The target is a ribosomal protein eL8/eL30/eS12/Gadd45 domain-containing protein from land plants (Embryophyta).

Target sequence: MAPVKKAKKSTESINNRLALVMKSGKYTLGYKTVLRSLRSSKAKLVMIANNCPPLRKSEIEYYAMLAKVGVHHFSGSNVDLGTACGKYFRVCCLSIIDPGDSDIIKSMPGEQ

Starting binder sequence: PSLAERYGRIFRRIRRSRDFRRAVRRRFAIVLGRPVSERELYRLMEEAKSSAQSMRAFYRFLSAVVARQ

Here is the predicted structure of the unmutated complex.
């Protein structure tokens, strides 16, 4: 059966990589713990949902720039990101501390 | 207007307003996880001028705080 959309195929690829982080890696979910992971130099990559409030987004982006940690702007909402993490709650942002078996960090080179 | 011009304008607006300074300091304290003095605020705002990347990130942050007021 042919793919429905290229955008959906791309989204599924990142969702699969994120799911593998959830299974085999280390992460934190939510604004407060993302900032904490950045301050403690544990964050390797930050993801922000497309409906994250502008102030919160700008604060995460600012600290990520200071810490030289890449930020991926997830194409879906906090509902979509929560589902991609395998959670029953919304996730507005997350931090990957250890990608485990996932290639998610390598698949996003050059993001700042 | 250029990024440098926009940054200069918001810098002056914050410097001239105790309410904006208080608001920005409050958000910095949350982000950095510790209190931020007015002296440190001005140092951070001046240091941001050192590169276009830092100025852009700082401008976006300051603008979001000021707009919320």
């Amino acid at each position: 059966m042919a793919p429905v959309k290229k955008a959906k195929k791309s989204t599924e690829s990142i969702n699969n990589r994120l799911a593998l982080v959830m299974k085999s890696g280390k992460y934190t979910l939510g604004y407060k713990t993302v900032l904490r992971s950045l301050r403690s130099s544990k964050a390797k990559l930050v993801m922000i949902a497309n409906n994250c409030p502008p102030l919160r987004k700008s604060e995460i982006e600012y600290y990520a720039m200071l810490a030289k940690v890449g930020v991926h702007h997830f194409s879906g909402s906090n509902v979509d990101l929560g589902t991609a993490c395998g959670k029953y709650f919304r996730v507005c942002c997350l931090s990957i501390i250890d990608p485990g078996d996932s290639d998610i960090i390598k698949s996003m080179p050059g993001e700042q | 207007p250029s990024l440098a011009e926009r940054y200069g304008r918001i810098f002056r607006r914050i410097r001239r307003s105790r309410d904006f300074r208080r608001a920005v300091r409050r958000r910095f304290a949350i982000v950095l996880g510790r209190p931020v003095s007015e002296r440190e605020l001005y140092r951070l705002m001046e240091e941001a001028k050192s590169s276009a990347q830092s100025m852009r990130a700082f401008y976006r942050f300051l603008s979001a705080v000021v707009a919320r007021q």

Every structure and outcome below reflects how a predictive model sees the interface, and none comes from an experiment.

## Variant 1: F28K

The starting design serves as the first baseline. F28K puts a lysine in the binder's second helix, replacing a phenylalanine that rests against target Y62.

The variant ranks far lower, and the model cannot place it on the target with confidence. The likely cause is that a charged amine now sits where a nonpolar side chain covered the tyrosine ring. F28 stays.

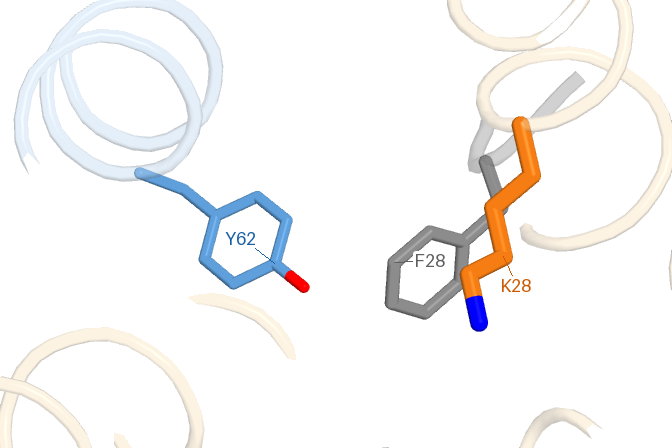
F28K beside target Y62, with the variant laid onto the baseline pose, the old side chain in gray, the new one in orange and the target in blue. Throughout, dashed lines are the polar contacts of just the one model drawn; some don't hold up in repeat predictions, and the text doesn't count them.

## Variant 2: Q53Y

Binder Q53, in the fourth helix, lies against target M65. Q53Y exchanges its flexible, amide-tipped chain for a large aromatic one.

By the model, this variant is much less likely to bind, and no reliable pose emerges. Methionine often pairs well with aromatic rings, so the trouble may be shape: glutamine can bend around a neighbor in ways that a rigid ring cannot.

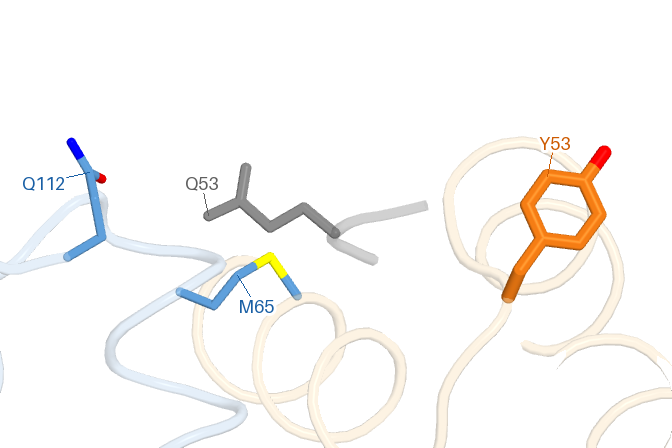
Q53Y laid onto the baseline pose, with target M65 and Q112.

## Variant 3: V31W

In the binder's second helix, V31 nestles against target E59 and Y63 while its backbone forms a hydrogen bond with target R39. V31W installs the largest of the side chains here.

The result ranks far below the baseline and has no dependable bound arrangement. Tryptophan probably overfills a space suited to valine, and any shift of the helix to make room could also disturb the backbone hydrogen bond.

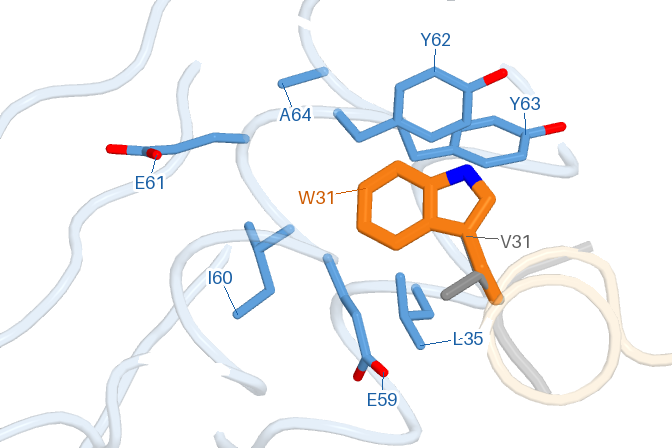
V31W superimposed on the baseline pose, among target residues including L35, E59, Y62 and Y63.

## Variant 4: V31L

V31L adds a single carbon to the same binder valine, keeping a nonpolar side chain next to target E59 and Y63.

This variant ranks lower, and its placement is uncertain. Leucine reaches farther than valine and branches farther from the backbone, so the site appears to select for shape as well as nonpolar character. The baseline keeps its valine.

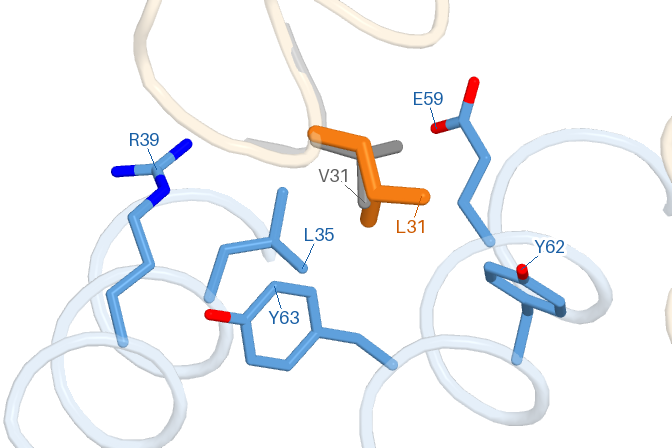
V31L with target L35, R39, E59, Y62 and Y63.

## Variant 5: Q53H

Q53H replaces the binder glutamine that touches target M65 with histidine, whose ring is smaller and more polar than that of tyrosine.

The model finds binding much less likely and settles on no trustworthy pose. Since rings of both sizes fare badly, the slender, flexible form of glutamine may be what suits this position. The starting design remains the baseline.

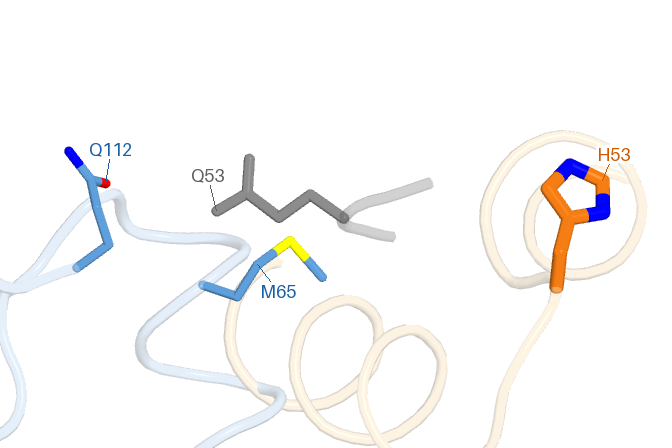
Q53H laid onto the baseline pose, near target M65 and Q112.

## Variant 6: F61Q

From the binder's fourth helix, F61 presses against target L55 and E59. F61Q trades its aromatic ring for a polar amide.

The variant falls far down the ranking, with no pose firm enough to read contacts from. Phenylalanine presumably supplies a broad nonpolar surface for the leucine and the carbon stem of the glutamate, which a narrower, water-loving side chain cannot match.

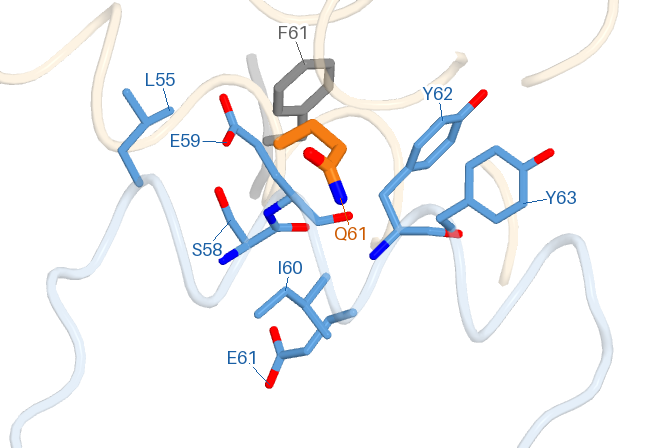
F61Q overlaid on the baseline pose, with target residues including L55, S58, E59 and Y62.

## Variant 7: R68Q

Near the end of the binder's fourth helix, R68 leans on target L55. R68Q shortens the side chain and removes its positive charge.

This design is more likely to bind, by the model. Binder Q68 still lies against target L55, so the contacts alone do not explain the gain. One possibility is that a neutral residue sits more easily beside the leucine, especially in a binder already rich in arginine. R68Q enters the baseline.

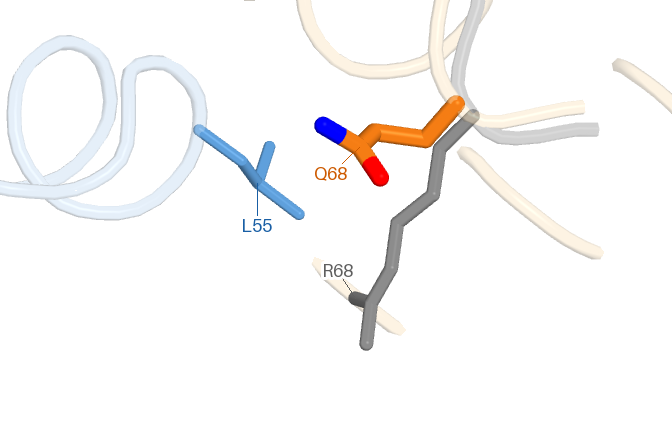
R68Q next to target L55.

## Variant 8: A57Y

In the new baseline, A57 of the binder's fourth helix only grazes target M65. A57Y extends its methyl group into a phenolic side chain.

The variant ranks lower. The tyrosine touches target E61, M65 and Q112 and forms a hydrogen bond with the backbone of Q112, the last residue of the target sequence. Chain ends are often mobile, so that bond may be worth little against the cost of accommodating a bulky ring. A57 is retained.

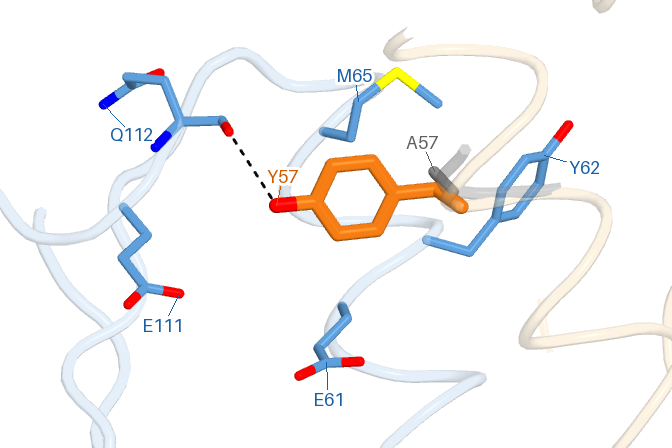
A57Y with target E61, Y62, M65, E111 and Q112.

## Variant 9: V31N

V31N changes the binder valine lying against target E59 and Y63 to asparagine, which is similar in size but polar.

Predicted binding becomes much less likely, and the model offers no convincing complex. A compact side chain is apparently not enough. The amide would probably have to shed water at this site without finding good hydrogen-bond partners in return.

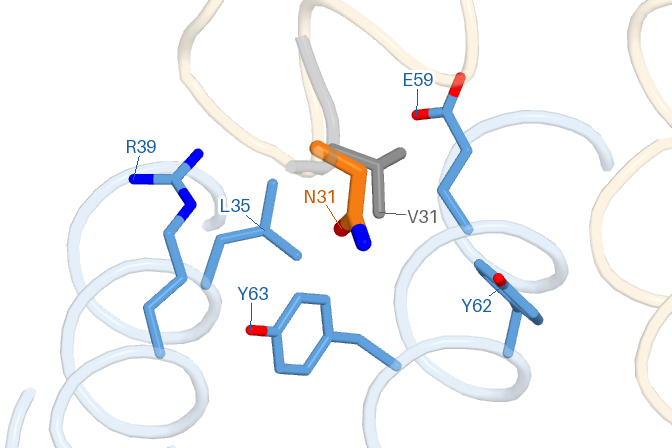
V31N laid onto the baseline pose, with target L35, R39, E59, Y62 and Y63.

## Variant 10: V31L with R68Q present

V31L is now made in the baseline that carries R68Q. The binder valine being replaced still meets target E59 and Y63, with its backbone bonded to target R39.

Leucine again ranks lower. This time a pose is available: the new residue keeps those interactions and also reaches target L35 and Y62. Touching more of the target need not mean fitting it better, and the extra reach may amount to crowding. Valine stays.

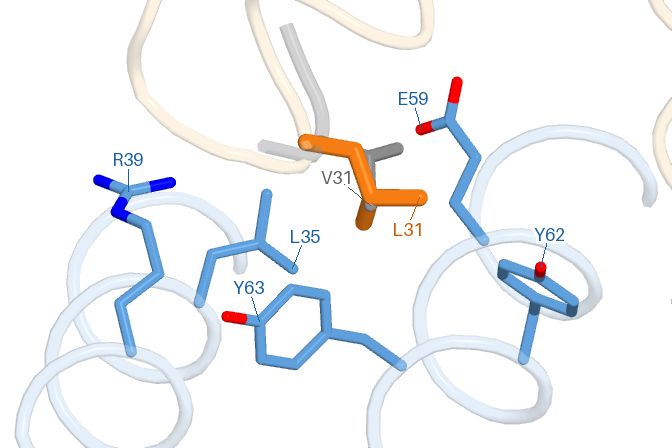
V31L among target L35, R39, E59, Y62 and Y63.

## Variant 11: L44R

Binder L44, in the third helix, makes only glancing contact with target Y62. L44R substitutes a longer, positively charged side chain.

The variant ranks far higher. Yet the arginine merely brushes target Y62 and L66, too small a change in contacts to account for so large an effect. It may suit the rim of the interface, where its carbon chain can lie along the target while its charged tip stays in water. The baseline now carries L44R/R68Q.

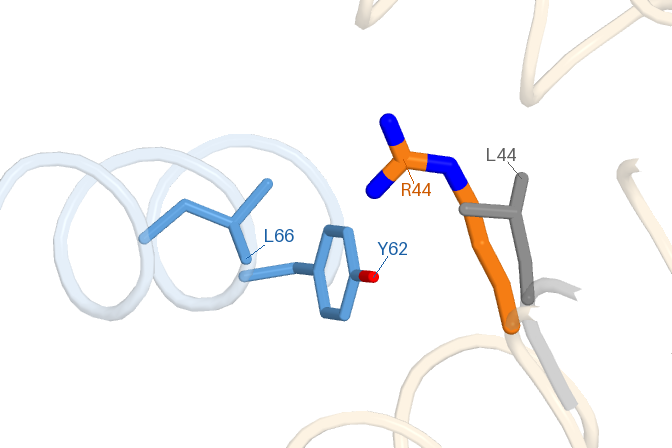
L44R near target Y62 and L66.

## Variant 12: F61S

In this baseline, binder F61 sits against target E59. F61S cuts the side chain down to a small, hydroxyl-bearing one.

By the model, the design is far less likely to bind, and its position on the target is unresolved. Serine and glutamine differ in length but both fare badly here, which points to the loss of the large nonpolar ring as the shared cause.

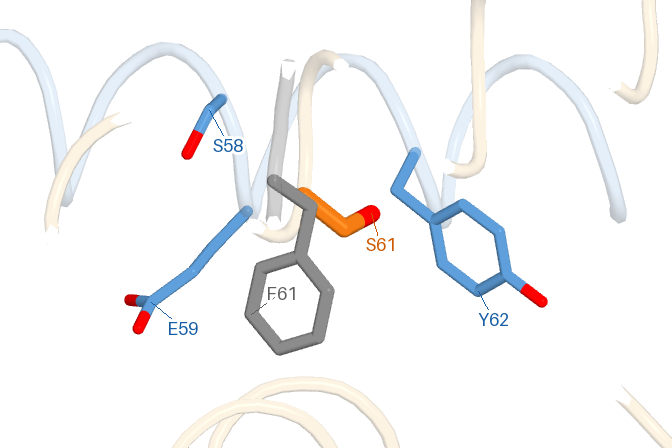
F61S superimposed on the baseline pose, with target S58, E59 and Y62.

## Variant 13: I30V

I30, in the binder's second helix, engages target R39 through a backbone hydrogen bond. I30V trims one carbon from its side chain.

The ranking is essentially unchanged. Valine preserves the hydrogen bond and also contacts target Y31. An interaction made by the backbone is plausibly indifferent to such a conservative substitution, and the added contact brings no evident benefit. The baseline keeps I30.

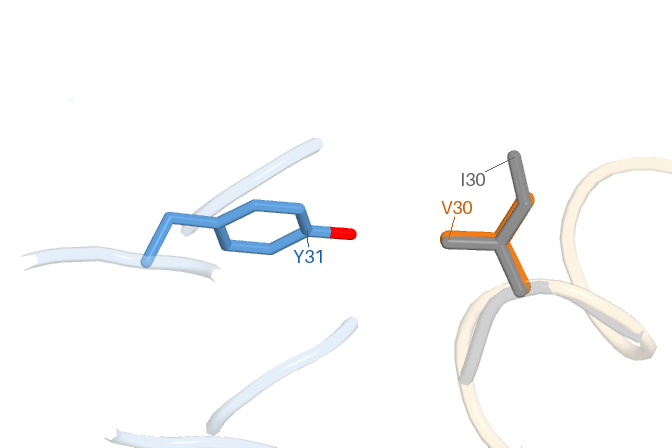
I30V beside target Y31.

## Variant 14: Q68S

Q68S shortens binder position 68 further, replacing the glutamine that rests on target L55 with serine.

The two designs are about equally likely to bind, by the model. Serine hardly reaches the leucine, which suggests that close packing here matters little. The earlier gain may owe more to removing arginine than to adding glutamine. Q68 remains in the baseline.

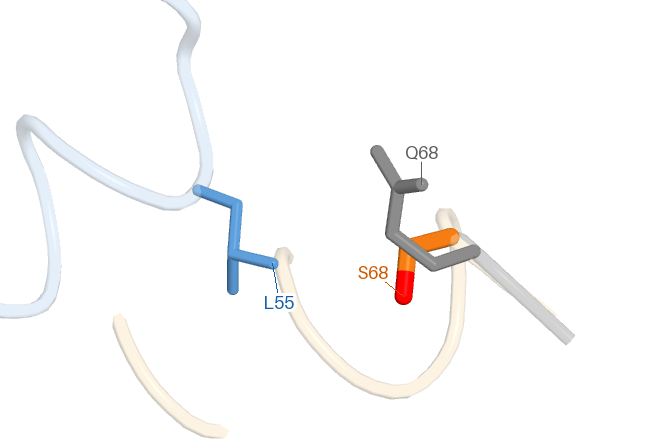
Q68S next to target L55.

## Variant 15: F28L

F28L exchanges the binder phenylalanine on target Y62 for leucine, a smaller side chain that is still nonpolar.

This variant ranks higher. Leucine maintains the contact with target Y62, and binder R44 now forms a hydrogen bond with that same tyrosine. The smaller residue may leave room for the arginine and tyrosine to align. Together with the lysine result, this suggests that position 28 needs nonpolar character but no aromatic ring. The baseline becomes F28L/L44R/R68Q.

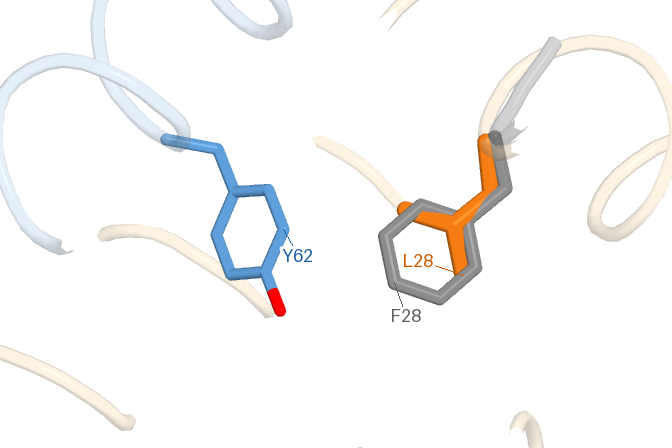
F28L against target Y62.

## Variant 16: R60P

Binder R60, in the fourth helix, lightly touches target S58 and E61. R60P replaces it with proline, which has no charge and constrains the backbone.

The variant ranks about level with the baseline. Proline just skims target S58. Elsewhere, binder A57 gains contact with target Y62 and binder F61 with target L55 and S58, while binder S54 loses its contact with target M65. Proline usually strains a helix, but here the model seems to absorb it through a rearrangement whose gains and losses cancel. The substitution is not carried forward.

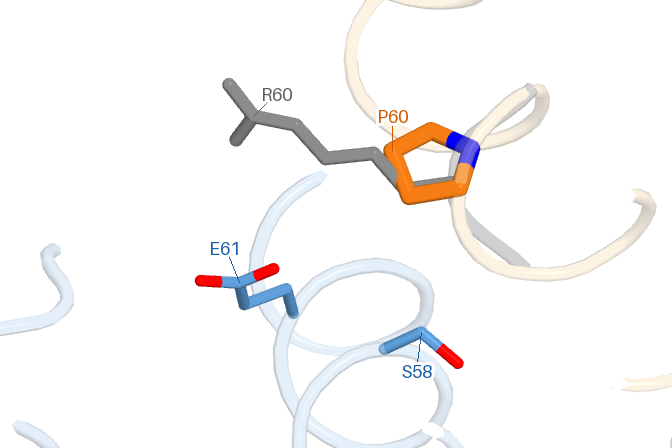
R60P with target S58 and E61.

## Variant 17: V65F

V65, also in the binder's fourth helix, lies just within reach of target L55. V65F places a larger, aromatic side chain there.

Binding is much less likely, by the model. The phenylalanine does settle against target L55, so the direct contact gives no explanation for the drop. Its bulk may disturb neighboring binder side chains that gather around the same leucine. V65 stays.

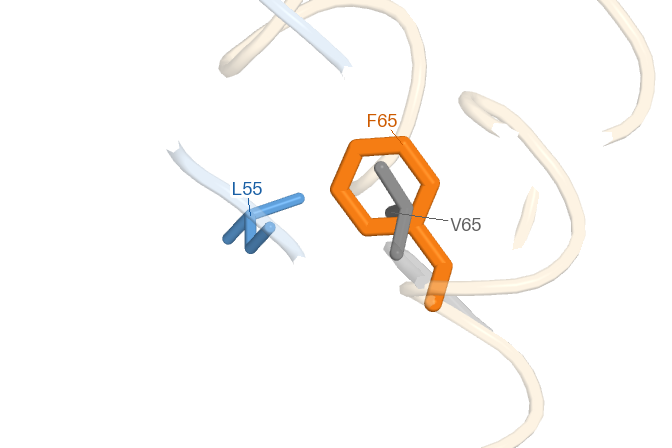
V65F beside target L55.

## What the target favors

The best design overall is F28L/L44R/R68Q. It ranks far higher than the starting design, and its interface is predicted with confidence.

Final binder sequence: PSLAERYGRIFRRIRRSRDFRRAVRRRLAIVLGRPVSERELYRRMEEAKSSAQSMRAFYRFLSAVVAQQ

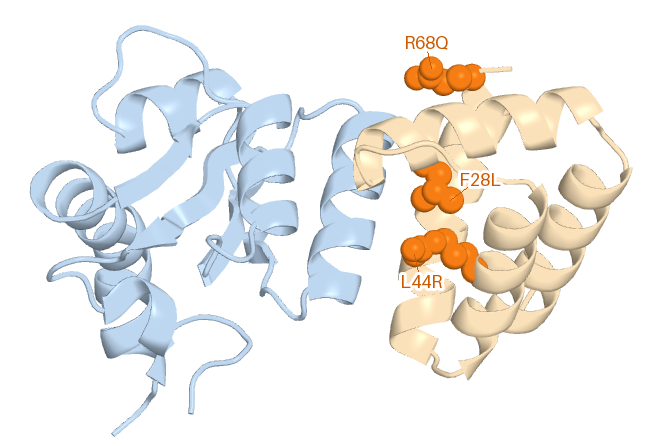
The whole final complex, with the target in pale blue, the binder in pale orange and the side chains changed by F28L/L44R/R68Q as orange spheres.

The predictions favor a binder that covers the helical target surface formed by L55, E59, Y62, Y63 and M65 with closely fitted side chains. From the binder's second helix, L28 meets target Y62, while binder V31 and L32 meet target Y63. Binder R27 lies along target L55 and forms a salt bridge with target E59, and the backbones of binder I30 and V31 hydrogen-bond to target R39. From the fourth helix, binder Q53, S54 and A57 surround target M65, binder F58 and F61 rest on target Y62 and E59 respectively, and binder A64 and Q68 touch target L55. Binder R27, L32, S54, F58 and A64 are never varied, so their importance is inferred from the structure alone.

Among the binder residues tested, the model prefers a moderately sized nonpolar side chain at 28, compact valine at 31, flexible glutamine at 53 and phenylalanine at 61. It favors arginine over leucine at 44, where a hydrogen bond to target Y62 appears once L28 is present, and a neutral polar residue over arginine at 68. Positions 30 and 60 tolerate the one substitution tried at each.

The predictions argue against lysine at binder position 28, polar replacements at 31 and 61, and added bulk at 31, 53, 57 and 65. Larger side chains at 31, 57 and 65 can make more contact with the target and still rank lower, so on this surface the model appears to reward fit above the amount of contact.